# Mutating an antibody Fv against Hexamita inflata NADPH oxidoreductase

The target, NADPH oxidoreductase from Hexamita inflata (possibly one domain of it): MKTIIVLFHPAPDKSHRNALIQSHLQQLHNITYHIISQQPFDPIYEQTLLKQFDRIIFQYPLYNYNIPGIGKLYLDAVLDKKLFRNKWLRIIITTGQPRMFYKTKLIQTVFKSWECVSELCGFVFEDPFVLFGLQKESKIIELKKILKR

The starting Fv: VH: EVQLQESGPSLVKPSQTLSLTCSVTGDSVTNLFMSWIRKFPGNKLEYMGYISISGSTLYHPSLKSRISITRDTSKNQHYLQLSSVTTEDTATYYCANLRLDYWGEGTLVTVSA VL: DIVLTQSPATLSVTPGDSVSLSCRASQSISSSLHWYQQKSHESPRLLIKYASTLESGIPSRFSGSGSGTDFTLSINSVETEDFGMYFCQQTRSRLFTFGGGTKLEIK

Predicted structure:
Amino acid sequence: MKTIIVLFHPAPDKSHRNALIQSHLQQLHNITYHIISQQPFDPIYEQTLLKQFDRIIFQYPLYNYNIPGIGKLYLDAVLDKKLFRNKWLRIIITTGQPRMFYKTKLIQTVFKSWECVSELCGFVFEDPFVLFGLQKESKIIELKKILKR
Amino acid sequence: EVQLQESGPSLVKPSQTLSLTCSVTGDSVTNLFMSWIRKFPGNKLEYMGYISISGSTLYHPSLKSRISITRDTSKNQHYLQLSSVTTEDTATYYCANLRLDYWGEGTLVTVSA
Amino acid sequence: DIVLTQSPATLSVTPGDSVSLSCRASQSISSSLHWYQQKSHESPRLLIKYASTLESGIPSRFSGSGSGTDFTLSINSVETEDFGMYFCQQTRSRLFTFGGGTKLEIK
């Protein structure tokens, strides 16, 4: 399954957890990494790029129970009700703090928001993946096995 | 709006290969996953598999040795081939998109001697 | 494989009755459960997506609920056009599976 991972991070060189995920997943030949940082992007180019893939994955650190601002700008400019229908959508989220610092109900609200986005754009929504602070590489290896296909 | 239409033989002999076509209008086959589903006598539905936008396939494990899903982008068509059929493969066959919100009309295929 | 078990197999009702159809998953599928209607000589029609979201154009007498393993399709005041087969289907796994169906028939 041809997959693009769009990583949203204002300073990707400073993200140890997202870099660790990338180091594992980019070994898969069906995975293309595409990093969106503070540089400008062309929405038409991005739409043309994303249309080529069977599965789109948005990866980002969780800031205040939400996506980084650059991610929101990207989604508002690039997502469309028609262009991405019948693709798989998955979310990869990293947190700075361990799981115990996050209320389960609030994390599930983030997931529900993405389910609504998925329905609006005509995606089929896959389970979100979250790497909490202090979680080990074994969680990433599990995800790698799921995405290998 | 996307429209799907199945075509192919209504009768196939045991041990032969069942071959069906799904003709697509209203969009390109390069923009769509194409699923095949069958409904057995007795109203049981089985998801047979798909071909993705990139041409990757997924097949039901029980069919994996006998099934092939392919496409022809110049004709805007998808194809199902099921080899070594038996009477247990008698069903109505449907093509559909990934979300299963667009379905063809279905075509009944009977496998008998 | 994720097995979906529907009950009852057949439900005989009079128009105007309210009914509930059950679908149980063999493992948690979160909200990735969808409901279809199939009338005689027609293709399946999507009614409910993601357990509870009504598909556009579906009458409001249809509703869905549930999460995890237990899901319910409800029809408030059955109309004559509602008789037929009802299937649940899951997208938690890439290998989609259907329930065995519930036949809704006139008493």

The site centres on the target's strand residue Trp88 and the loops carrying Asp54, Arg85 to Lys87, and Gly122 to Asp127. Helical residues Lys112, Glu115 and Glu119 lie alongside. Numbering is sequential along each chain, not by an antibody scheme. Binder residues carry VH or VL, and unprefixed residues belong to the target. All structures and binding effects here are computed predictions, not experimental results.

## VH serine 54 to asparagine, VL arginine 94 to isoleucine

Predicted effect on affinity of this pair: essentially none. In CDR-H2, asparagine keeps the hydrogen bonds to Asp54 and adds one to the Gln52 backbone. In CDR-L3, isoleucine still touches Trp88 and Arg149 but leaves Met1. The mutations could each be neutral or could cancel, and the starting design remains the incumbent.

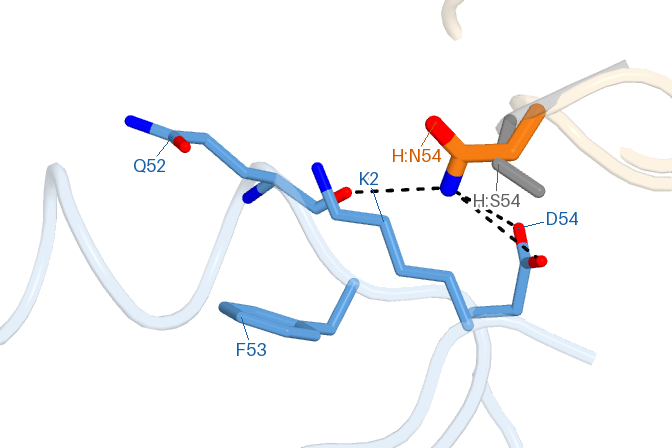
VH serine 54 to asparagine, with the old side chain gray, the new one orange, and target Lys2, Gln52 and Asp54 blue. In every panel, a dashed line is a polar contact in that particular model; the text goes by what most predictions agree on, which may be fewer bonds.

## VL threonine 53 to serine

Here is the call for VL threonine 53 to serine: predicted binding is flat. This CDR-L2 threonine only grazes Glu119, whereas serine hydrogen-bonds to it. The new bond may simply replace one with water, and the mutation is not kept.

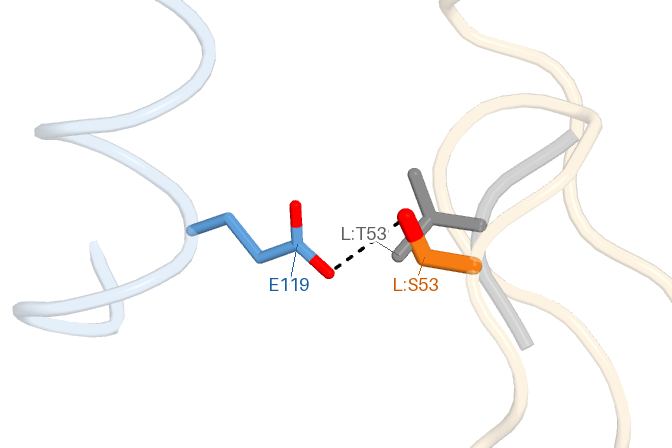
VL threonine 53 to serine, beside Glu119.

## VL arginine 94 to phenylalanine

Phenylalanine at VL 94 is expected to weaken binding. Arginine lies against Met1, Trp88 and Arg149, but the ring finds no stable partner, and the salt bridge from VH Asp101 to Arg85 also goes. A rigid aromatic apparently fits this spot poorly, even with a tryptophan nearby. The incumbent stays.

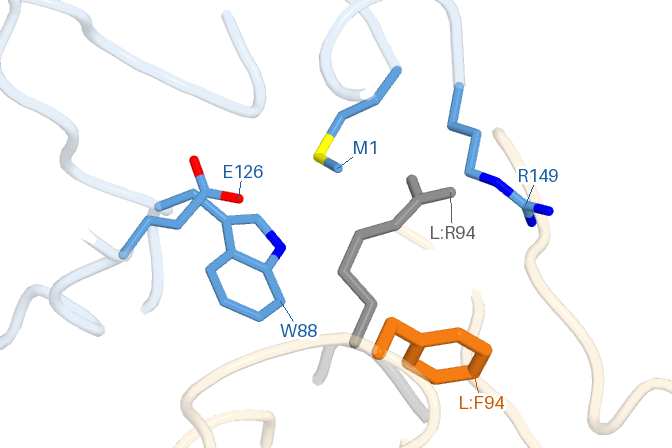
VL arginine 94 to phenylalanine, with Met1, Trp88, Glu126 and Arg149.

## VL serine 31 to tyrosine

Effect on affinity, VL serine 31 to tyrosine: none expected. The CDR-L1 serine hydrogen-bonds to Lys112, while tyrosine gives that up and merely brushes Glu115. This suggests that the Lys112 bond is worth little. Tyrosine is not carried forward.

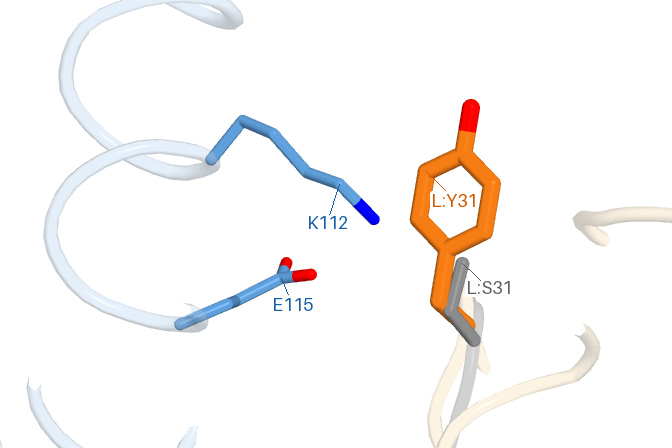
VL serine 31 to tyrosine, near Lys112 and Glu115.

## VL serine 32 to lysine

The call for VL serine 32 to lysine: modelled binding is up. Serine hardly reaches Phe125 from CDR-L1. Lysine hydrogen-bonds to that residue's backbone, lies along Glu126 and Asp127, and forms a salt bridge with Asp127. Nearby, VL Ser31 and VL Tyr50 both pick up Glu115.

A long, positive side chain plausibly suits this acidic loop because it both spans the gap and complements the charge. This variant becomes the incumbent.

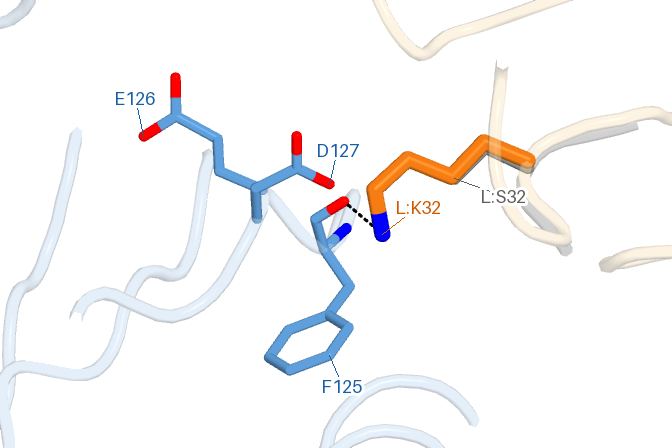
VL serine 32 to lysine, with Phe125, Glu126 and Asp127.

## VH isoleucine 53 to threonine

Threonine at VH 53 is expected to weaken binding. The CDR-H2 isoleucine bonds to Asp54 through its backbone and rests against Lys87. Threonine still hydrogen-bonds to Asp54 but loses Lys87, probably because it has less nonpolar surface to offer the lysine's hydrocarbon stem. Isoleucine stays.

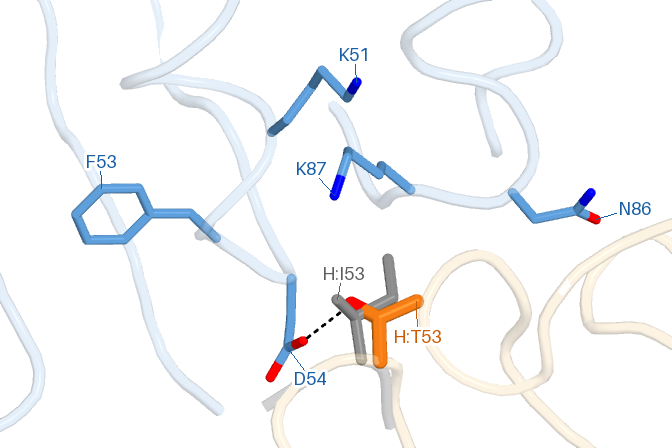
VH isoleucine 53 to threonine, with Asp54, Asn86 and Lys87.

## VL arginine 92 to tyrosine, VL arginine 94 to aspartate

Predicted effect on affinity of these CDR-L3 mutations: beneficial. VL Tyr92 keeps contact with Asp127 but surrenders the salt bridge. VL Asp94 still touches Met1 and Trp88, and removes a positive charge that sits close to Arg149 in the incumbent. Meanwhile VL Ser30 gains a hydrogen bond to Asp127, and VL Ser31 loses its bond to Glu115.

Relief of repulsion is a reasonable explanation, with VL Lys32 already available to pair with Asp127, but neither mutation is tested alone. Both enter the new incumbent.

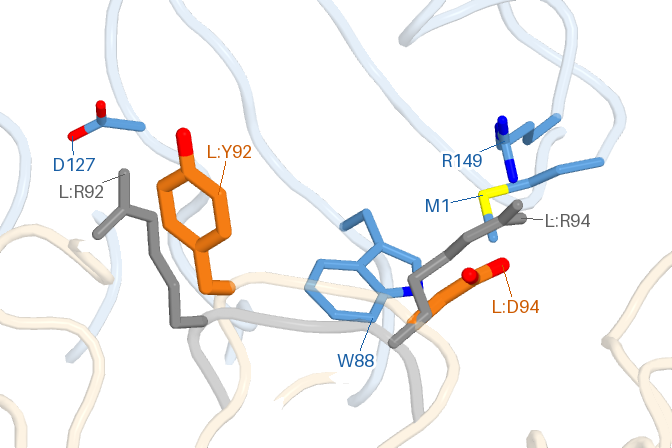
VL arginine 92 to tyrosine and VL arginine 94 to aspartate, with Met1, Trp88, Asp127 and Arg149.

## VH phenylalanine 33 to valine

Here is the call for VH phenylalanine 33 to valine: predicted binding is sharply down. The CDR-H1 ring sits against Asp54 and Trp88. Valine keeps Trp88 but trades Asp54 for Asn86, while VH Asn97 and the VH Arg99 backbone lose their hydrogen bonds to Asn86. The ring's bulk may therefore help seat CDR-H3, and the incumbent keeps it.

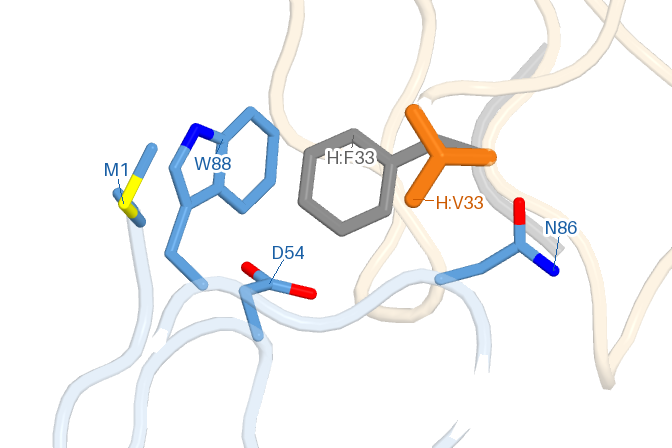
VH phenylalanine 33 to valine, among Met1, Asp54, Asn86 and Trp88.

## VL serine 52 to arginine

Arginine at VL 52 is expected to leave binding about as is. Serine makes only glancing contact with Lys112, and arginine puts a like charge near it. A flexible side chain at the rim can presumably let solvent screen the repulsion. The incumbent is unchanged.

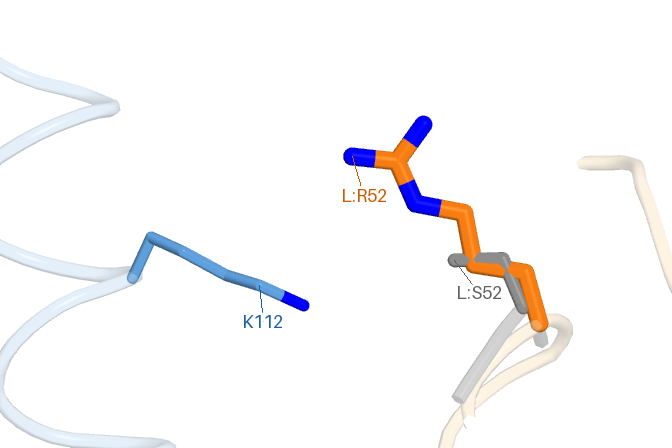
VL serine 52 to arginine, beside Lys112.

## VL serine 31 to asparagine

Computed effect on affinity, VL serine 31 to asparagine: beneficial. In the incumbent, this serine no longer has a steady partner, whereas asparagine hydrogen-bonds to Glu115. The gain comes despite VL Tyr92 leaving Asp127 and VL Glu55 sitting near the like-charged Glu119. A compact amide seems to meet Glu115 in a way that tyrosine, tried in an earlier background, does not. This variant takes over as incumbent.

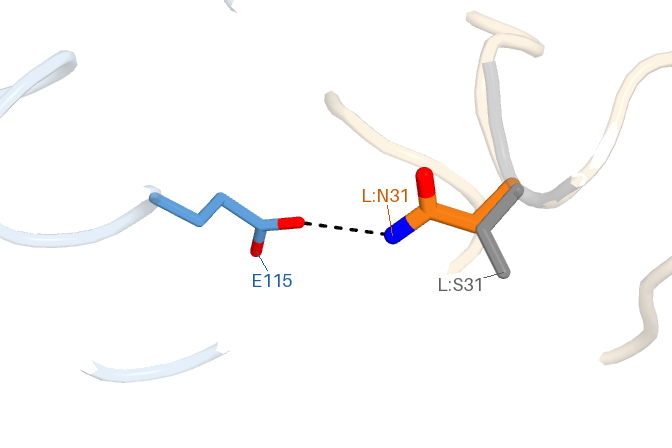
VL serine 31 to asparagine, beside Glu115.

## VL lysine 32 to methionine

The call for VL lysine 32 to methionine: modelled binding is down. Methionine lies along Phe125, Glu126 and Asp127 but makes neither the backbone hydrogen bond nor the salt bridge. Since the side chains have similar reach, the comparison points to lysine's charged tip as the valuable part. Lysine stays.

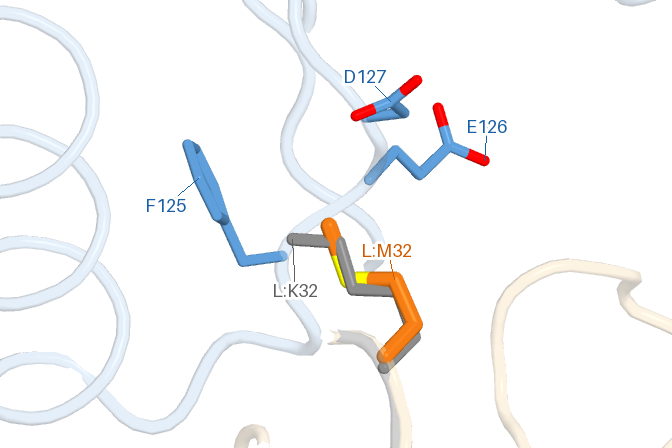
VL lysine 32 to methionine, with Phe125, Glu126 and Asp127.

## VH asparagine 31 to serine

Serine at VH 31 is expected to leave binding much the same. Asparagine only skims Lys51 and Arg85, and serine only skims Arg85, so little seems to be at stake here. The mutation is not kept.

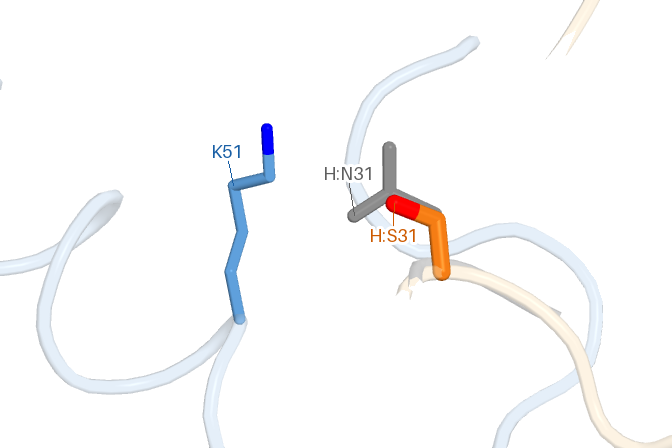
VH asparagine 31 to serine, near Lys51.

## VH asparagine 97 to leucine

Effect on affinity, VH asparagine 97 to leucine: none expected. Leucine preserves this CDR-H3 position's packing against Asn86 without the hydrogen bond. Filling the space may matter more than making that bond. The incumbent keeps asparagine.

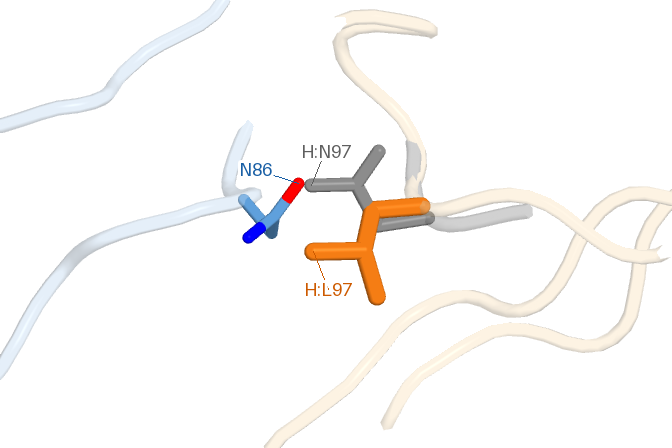
VH asparagine 97 to leucine, beside Asn86.

## VL lysine 32 to tyrosine, VL serine 93 to isoleucine

Here is the call for this pair: predicted binding is far down. The Fv shifts on the target. VL Tyr32 meets Arg90 and Ile146 in place of the acidic loop, and VL Ile93 touches Lys145, whereas serine sits loosely by Trp88 and Arg149. VH Asn97 also loses Asn86. Removing the lysine probably contributes, given the methionine result, but the larger drop cannot be assigned to either mutation alone. Neither is kept.

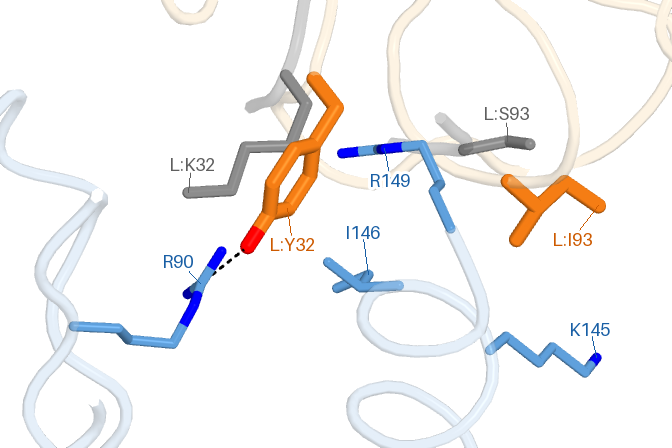
VL lysine 32 to tyrosine and VL serine 93 to isoleucine, with the old binder overlaid on the new pose near Arg90, Lys145, Ile146 and Arg149.

## VH serine 54 to alanine

Alanine at VH 54 is expected to leave binding roughly as is. The side-chain hydrogen bond to Asp54 disappears, but the backbone bond and the Lys2 contact survive. Consistent with the asparagine variant, the backbone appears to matter more here than the side chain. The incumbent stands.

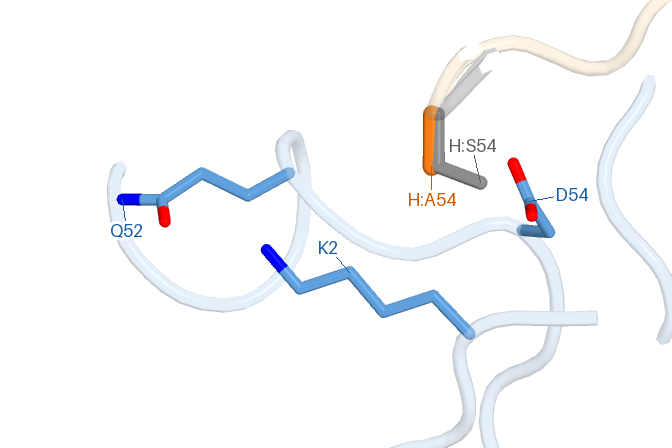
VH serine 54 to alanine, with Lys2, Gln52 and Asp54.

## VL phenylalanine 96 to tryptophan

Predicted effect on affinity, VL phenylalanine 96 to tryptophan: strongly detrimental. Either ring contacts Trp88 from CDR-L3, so the visible losses lie elsewhere: VL Lys32 loses its Asp127 salt bridge, VL Thr91 leaves Val124, and VL Asp94 leaves Met1. The larger indole may act as a wedge, holding its neighbours off the target. Phenylalanine stays.

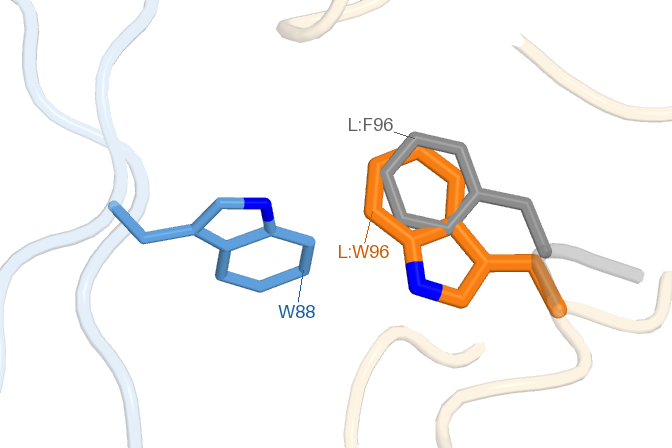
VL phenylalanine 96 to tryptophan, beside Trp88.

## VH leucine 98 to phenylalanine

The call for VH leucine 98 to phenylalanine: modelled binding is down. The CDR-H3 leucine nestles among Asn86, Lys87, Trp88 and Val124. Phenylalanine keeps most of this, including the backbone bond to Asn86, but loses Lys87. VH Arg99 also leaves Val124, and the salt bridge from VL Lys32 to Asp127 breaks. Extra bulk at the centre again looks disruptive, so leucine stays.

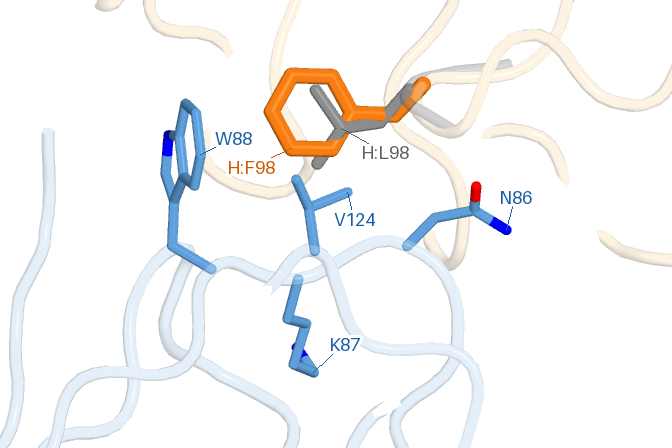
VH leucine 98 to phenylalanine, among Asn86, Lys87, Trp88 and Val124.

## The final design and what the target wants

The best design is the last incumbent, which is predicted to bind far better than the start. Its mutations are all in VL: serine 31 to asparagine, serine 32 to lysine, arginine 92 to tyrosine and arginine 94 to aspartate.

Its sequence: VH: EVQLQESGPSLVKPSQTLSLTCSVTGDSVTNLFMSWIRKFPGNKLEYMGYISISGSTLYHPSLKSRISITRDTSKNQHYLQLSSVTTEDTATYYCANLRLDYWGEGTLVTVSA VL: DIVLTQSPATLSVTPGDSVSLSCRASQSISNKLHWYQQKSHESPRLLIKYASTLESGIPSRFSGSGSGTDFTLSINSVETEDFGMYFCQQTYSDLFTFGGGTKLEIK

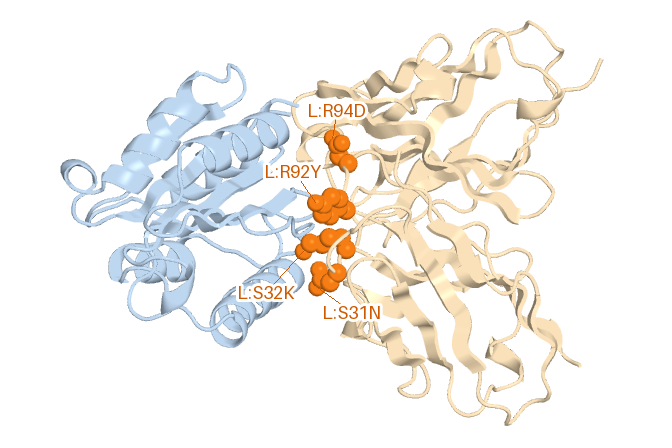
The final complex, with the target pale blue, the binder pale orange and the mutated side chains as orange spheres.

The predictions favor a closely fitted hydrophobic centre around Trp88, made of VH Phe33, VH Leu98 and VL Phe96, with nonpolar VH Ile53 against Lys87. Around it, CDR-H2 hydrogen-bonds to Asp54 and the CDR-H3 backbone to Asn86.

On the acidic flank, they favor a long, positive side chain at VL 32 for Asp127 and the Phe125 backbone, and a compact hydrogen-bond donor at VL 31 for Glu115. VL Tyr92 and VL Asp94 are favored as a pair, and in the final model the aspartate forms a salt bridge with Arg149.

The changes to avoid, on these predictions, are shrinking VH 33, enlarging VH 98 or VL 96, making VH 53 small and polar, removing the charge at VL 32, and placing phenylalanine at VL 94. The substitutions tried at VH 31, VH 54, VH 97, VL 52 and VL 53 make little predicted difference, even where they add or remove a hydrogen bond.